Side-chain swaps in a minibinder against a PEGA domain-containing protein

The target is a PEGA domain-containing protein from Pseudomonadota.

Target sequence: MEYVKITFPTNRLVYIDGEQNGCTNEVLRVDAGSHIFELGNLENYRPSSRKVLVQDTTVLEPLEIAFYRKDA

Starting binder: SEEEEEKEVIIRRLRAALRLLRFMREKGYYKKKEGITKFKKKLEAALKDMSPEAREQVKIQISNGGLNSKDNIDDLIEIVEEELKVLEQ

This is the structural model for those sequences.
Amino acid sequence: MEYVKITFPTNRLVYIDGEQNGCTNEVLRVDAGSHIFELGNLENYRPSSRKVLVQDTTVLEPLEIAFYRKDA
Amino acid sequence: SEEEEEKEVIIRRLRAALRLLRFMREKGYYKKKEGITKFKKKLEAALKDMSPEAREQVKIQISNGGLNSKDNIDDLIEIVEEELKVLEQ
Repeated sequence: MEYVKITFPTNRLVYIDGEQNGCTNEVLRVDAGSHIFELGNLENYRPSSRKVLVQDTTVLEPLEIAFYRKDA
Repeated sequence: SEEEEEKEVIIRRLRAALRLLRFMREKGYYKKKEGITKFKKKLEAALKDMSPEAREQVKIQISNGGLNSKDNIDDLIEIVEEELKVLEQ
């Protein structure tokens, strides 16, 4: 059992491997291994997805995975 | 027709919500806690006619003090603008 925190300036739905799983800026539980992370339908964020190997995390030290606003 | 009249009512409500959001952005009301509660109910009532996906995203934006930053207001403006674009085709 691993822990991730997807960060973004606002609260967005988080999709892990295409399945809705919590929101940004929360500590989320995920199985160890490689996962694809996305934020959903309002496409004002970048990158459009991230594939990240998740391992060696704790609830106190979750893996932080950042997304940013797509305005420039 | 009755369907066209209902569509026009929805468009007018969304335009009113958009004006409210732009006003809040201009005046910086997202920076003050007291303003958030007062406008939240008005905004939710104006946005009830949105698609299910859009309503879910709006709910998430609002539920955690979601009118407290410019980024939250900008996200809401983009949601409403997209809904209007679809309806006004």

All structures and binding effects described here are computed predictions, not measurements.

(1) Swapping binder Ile60 to Leu, Glu78 to Asp, Ile79 to Leu and Glu88 to Gln gives tighter computed binding. The shorter Asp78 keeps the salt bridge to target Arg69 and adds a hydrogen bond to target Asn44, while binder Asp75 gains a salt bridge to target Arg12. Leu60 trades target Asn11 for Arg12, Leu79 still rests against target Leu42, and position 88 makes no steady contact. No single swap can be credited, and all four enter the working design.

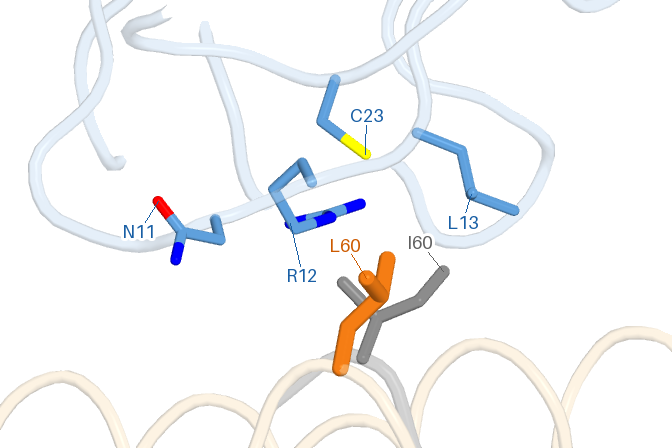
Ile60 to Leu beside target Asn11, Arg12, Leu13 and Cys23, with the old side chain gray, the new one orange and target residues blue. These views use one predicted model apiece and draw its polar contacts as dashes; the text counts only contacts that most of the models share.

(2) Changing Gln61 to Trp and Glu82 to Gln is predicted to make the design bind far better. Trp61 preserves a hydrogen bond to the target backbone at Asn11. Gln82 stays against target Leu42 and adds a hydrogen bond to the backbone of target Asn41, plausibly because an amide can donate one where a carboxylate cannot. Both swaps are carried forward, their shares unresolved.

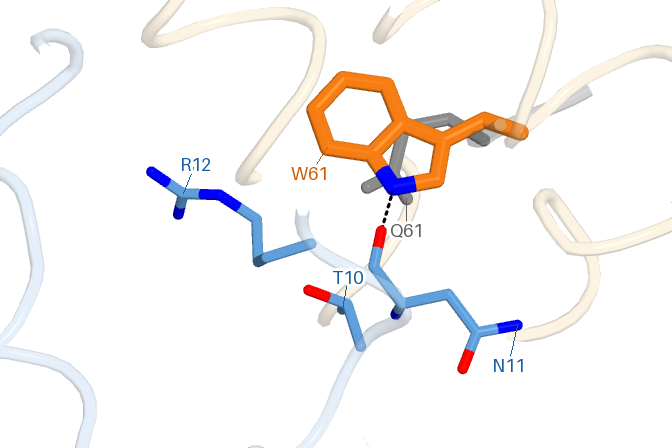
Gln61 to Trp beside target Thr10, Asn11 and Arg12.

(3) The variant with Gln57 to Asn and Asp78 to Glu, modelled with the target, appears to bind far more weakly. Asn57, probably too short, loses target Asn11 and Arg12. Glu78 keeps its bond to target Asn44 but gives up Leu42 and Arg69. Neither swap is kept.

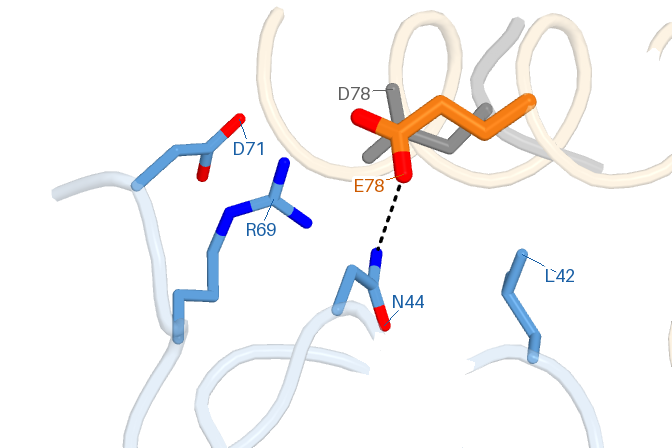
Asp78 to Glu near target Leu42, Asn44 and Arg69.

(4) Relative to the working design, Asp78 to Glu with Gln82 to Glu yields a far weaker predicted binder. Glu78 retains its partners here, whereas Glu82 loses target Asn41 and Leu42, making position 82 the likelier cause. Both swaps are dropped.

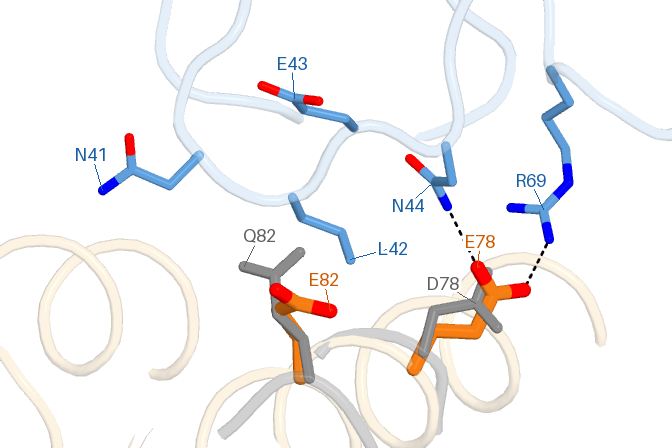
Asp78 to Glu and Gln82 to Glu near target Asn41, Leu42, Asn44 and Arg69.

(5) For Glu56 to Lys with Gln57 to Arg, computed binding is far weaker, and no reliable complex emerges. Glu56 normally hydrogen-bonds to target Gln20, and Gln57 to the target backbone at Asn11 and Leu13. Two long, positive side chains may fit poorly near target Arg12. The working design stands.

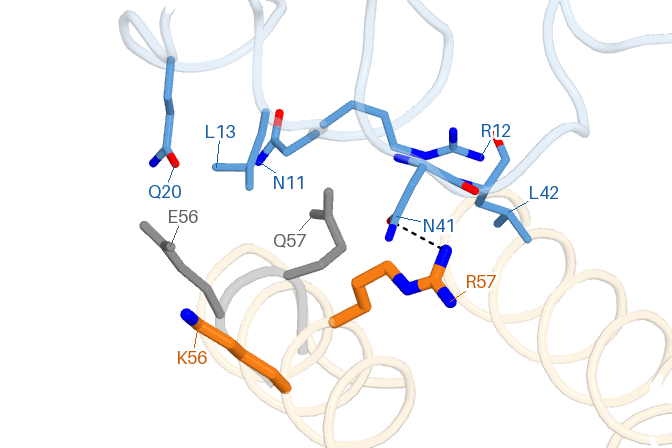
Gln57 to Arg and Glu56 to Lys near target Asn11, Arg12, Leu13 and Gln20.

(6) Swapping Glu53 to His and Asp78 to Gly is expected to make the design bind worse. His53 only grazes target Tyr15, giving up hydrogen bonds to it and to target Asn41. Gly78 has no side chain to reach target Asn44 or Arg69. Binder Asp71 picks up a salt bridge to that arginine, apparently too little to compensate, and the variant is set aside.

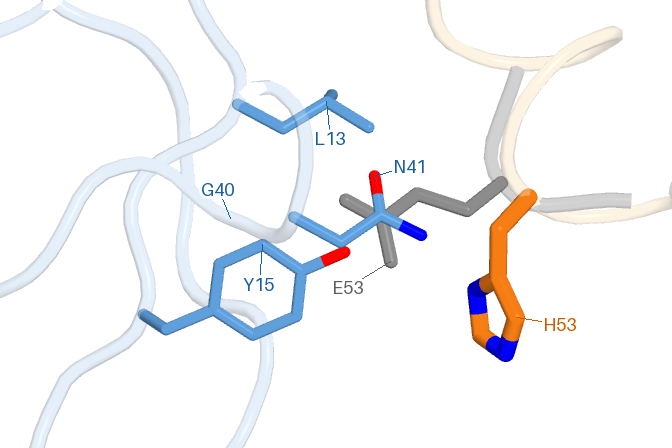
Glu53 to His beside target Leu13, Tyr15, Gly40 and Asn41.

(7) Modelled with the target, the variant carrying Leu60 to Trp and Trp61 to Arg seems a far weaker binder and cannot be placed with confidence. Leu60 sits against target Asn11 and Cys23, where an indole ring may lack room, though Arg61 could also contribute. Neither swap is adopted.

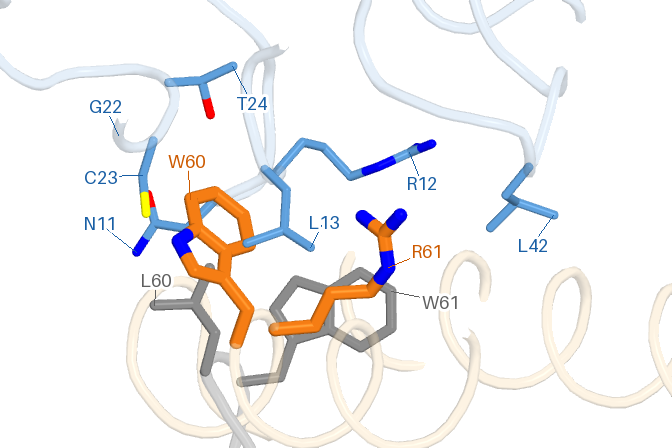
Leu60 to Trp and Trp61 to Arg, laid onto the earlier design's pose, near target Asn11, Arg12, Leu13 and Cys23.

(8) Against the working design, Glu56 to Ile, Trp61 to Tyr, Asp74 to Gln and Asp75 to Leu make a far weaker predicted binder, with no dependable pose. Leucine cannot reproduce Asp75's hydrogen bonds to target Thr10 and Asn44 or its salt bridges to target Arg12 and Arg69. That loss is a likely cause, although four swaps blur the attribution. All are discarded.

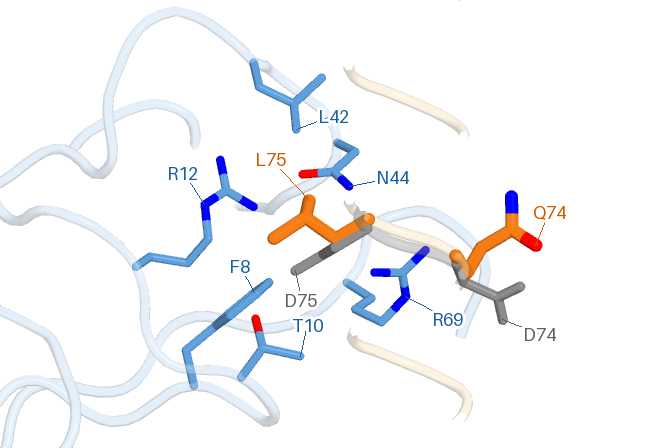
Asp75 to Leu and Asp74 to Gln, laid onto the earlier design's pose, near target Thr10, Arg12, Asn44 and Arg69.

(9) Computation for Leu60 to Trp with Asp74 to Trp gives far weaker binding and leaves the binder's placement uncertain. Asp74 only brushes target Arg69, so crowding at position 60, as suspected in variant 7, is the simpler explanation. The working design is unchanged.

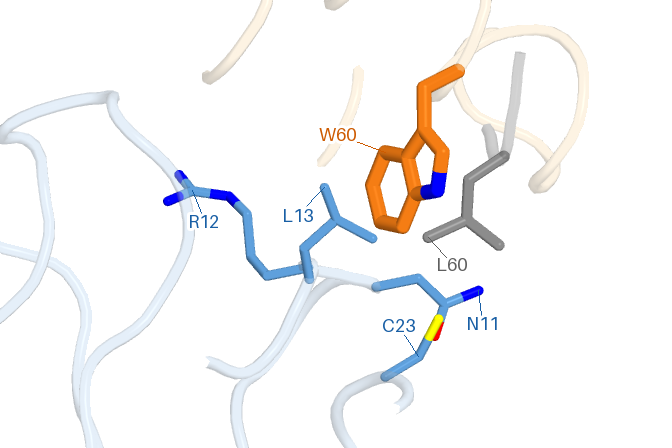
Leu60 to Trp beside target Asn11, Arg12, Leu13 and Cys23.

(10) Together, Glu53 to Met, Leu60 to Ile, Asp74 to Glu and Asp78 to Gln are predicted to leave binding about the same. Met53 lies against target Tyr15, and Ile60 against target Leu13 and Cys23, while Glu74 remains peripheral. Gln78 keeps target Leu42 and Asn44, and binder Asp71 takes over the salt bridge to target Arg69. The charges at 53 and 78 thus seem replaceable in this combination, which is not carried forward.

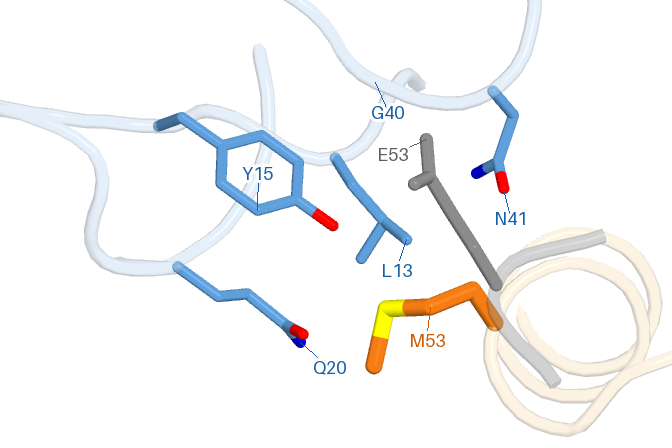
Glu53 to Met near target Leu13, Tyr15, Gln20 and Asn41.

(11) The variant combining Asp71 to Ser and Asp78 to Phe looks far weaker when modelled, with no trustworthy binding pose. Phenylalanine cannot make Asp78's polar contacts. The other swap removes an aspartate that touches target Pro9 and might otherwise take over target Arg69. The pair is rejected.

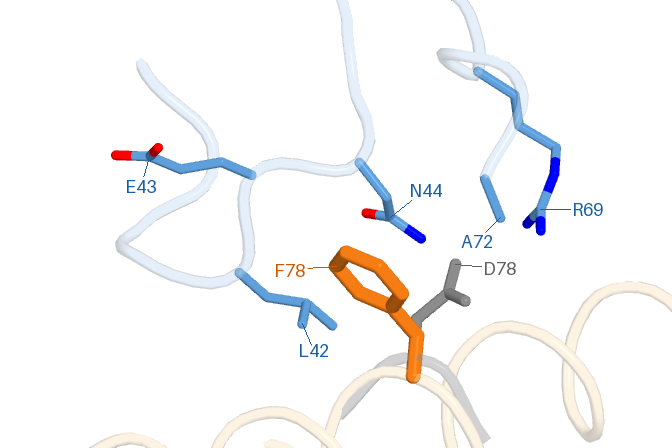
Asp78 to Phe near target Leu42, Glu43, Asn44 and Arg69.

(12) Compared with the working design, Glu53 to Leu with Gln82 to Trp gives a weaker predicted binder. Leu53 only skims the target, and Trp82 still meets target Leu42, but both positions lose their hydrogen bonds to target Asn41. Hydrophobic bulk apparently does not make up for this, and neither swap is retained.

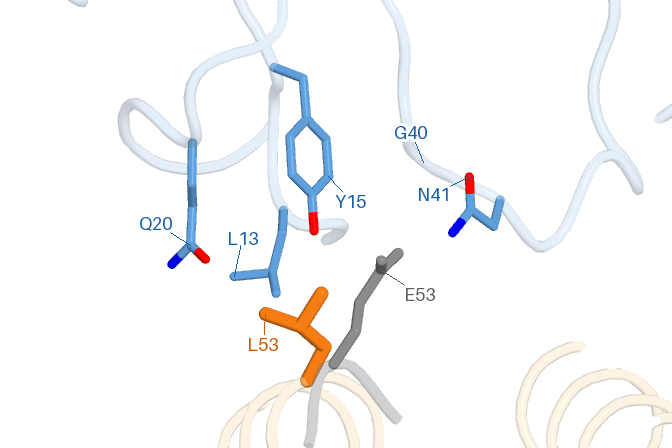
Glu53 to Leu near target Leu13, Tyr15, Gln20 and Asn41.

(13) With Glu56 to Arg and Asp75 to Ala, computed binding is far weaker and the complex is poorly defined. Alanine removes the carboxylate that bridges two target arginines, while Arg56 reverses the charge beside target Gln20. Either could be responsible, and both are dropped.

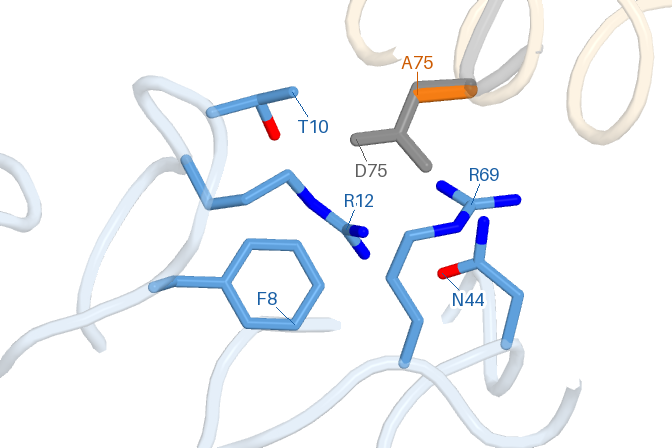
Asp75 to Ala, laid onto the earlier design's pose, near target Thr10, Arg12, Asn44 and Arg69.

(14) Changing Asp74 to Pro and Leu79 to Phe is expected to make the design bind far worse. Phe79 scarcely reaches target Leu42, binder Glu53 loses its hydrogen bonds to target Asn41, and binder Asp75 loses its salt bridge to target Arg12. Proline may distort helix 4, or the larger ring may shift the binder. The working design stays.

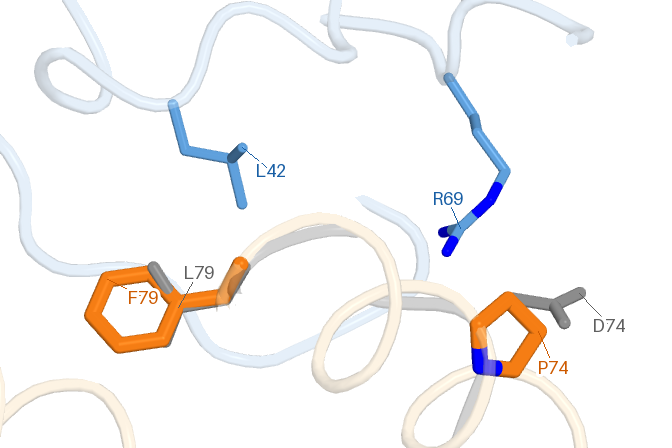
Leu79 to Phe and Asp74 to Pro near target Leu42 and Arg69.

(15) In the modelled complex, the variant with Asn64 to Lys and Lys85 to Arg appears to be a stronger binder. Asn64 has no steady partner, whereas the longer, positive Lys64 lies along target Asn11 and forms a salt bridge with target Glu26. Binder Leu60 and Trp61 also gain packing against target Arg12 and Asn11, respectively. Arg85 makes no lasting contact, so Lys64 is the likelier contributor, though it is not tested alone. Both join the working design.

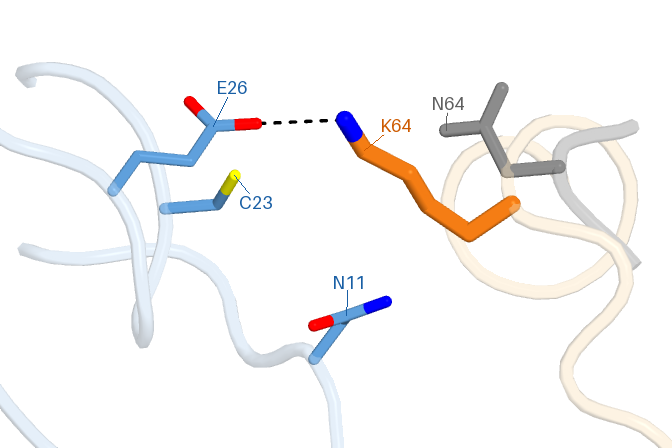
Asn64 to Lys beside target Asn11, Cys23 and Glu26.

(16) As a variant of the working design, Glu6 to Met with Gly28 to Arg is predicted to bind about equally well. These positions, in helix 1 and a loop, have no steady target contact before or after. The swaps are not kept.

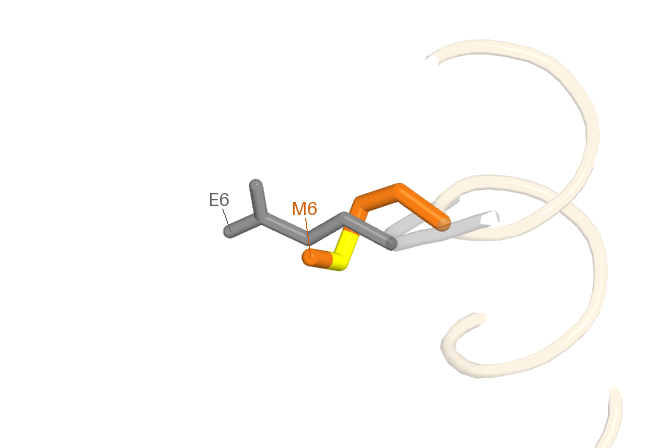
Glu6 to Met, with no target residue close enough to be drawn.

The best design overall combines variants 1, 2 and 15. Its interface is confidently modelled, and it is predicted to bind far better than the starting binder.

Final binder: SEEEEEKEVIIRRLRAALRLLRFMREKGYYKKKEGITKFKKKLEAALKDMSPEAREQVKLWISKGGLNSKDNIDDLIDLVEQELRVLQQ

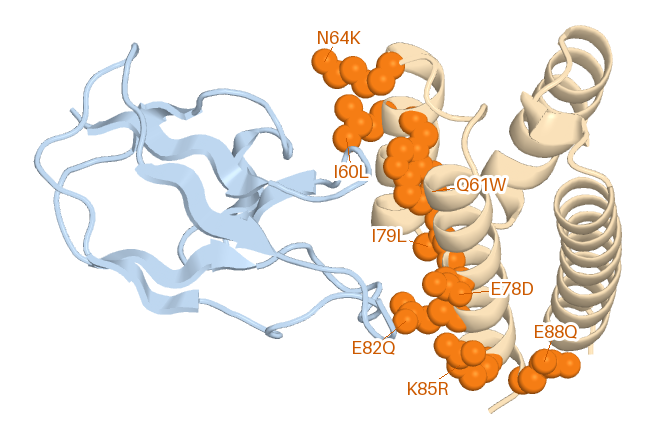
The final complex, with the target pale blue, the binder pale orange and side chains that differ from the start as orange spheres.

The predictions favor an interface carried by binder helices 3 and 4, although every preference is inferred from swaps made in combination. On helix 3, they favor Glu56 facing target Gln20, Gln57 reaching the target backbone, and a medium aliphatic residue at 60 against target Cys23. Trp61 beside target Asn11 and Lys64 paired with target Glu26 extend this face, and position 53 appears to accept Glu or Met against target Tyr15.

On helix 4, they favor Asp75 between target Arg12 and Arg69, and Asp or possibly Gln at 78 bonding to target Asn44. Leu79 covers target Leu42, and Gln82 offers an amide to the backbone of target Asn41. The predictions argue against positive residues at 56 and 57, a shortened side chain at 57, aromatic bulk at 60, 78, 79 or 82, Glu at 78 and 82, proline within helix 4, and loss of the carboxylate at 75.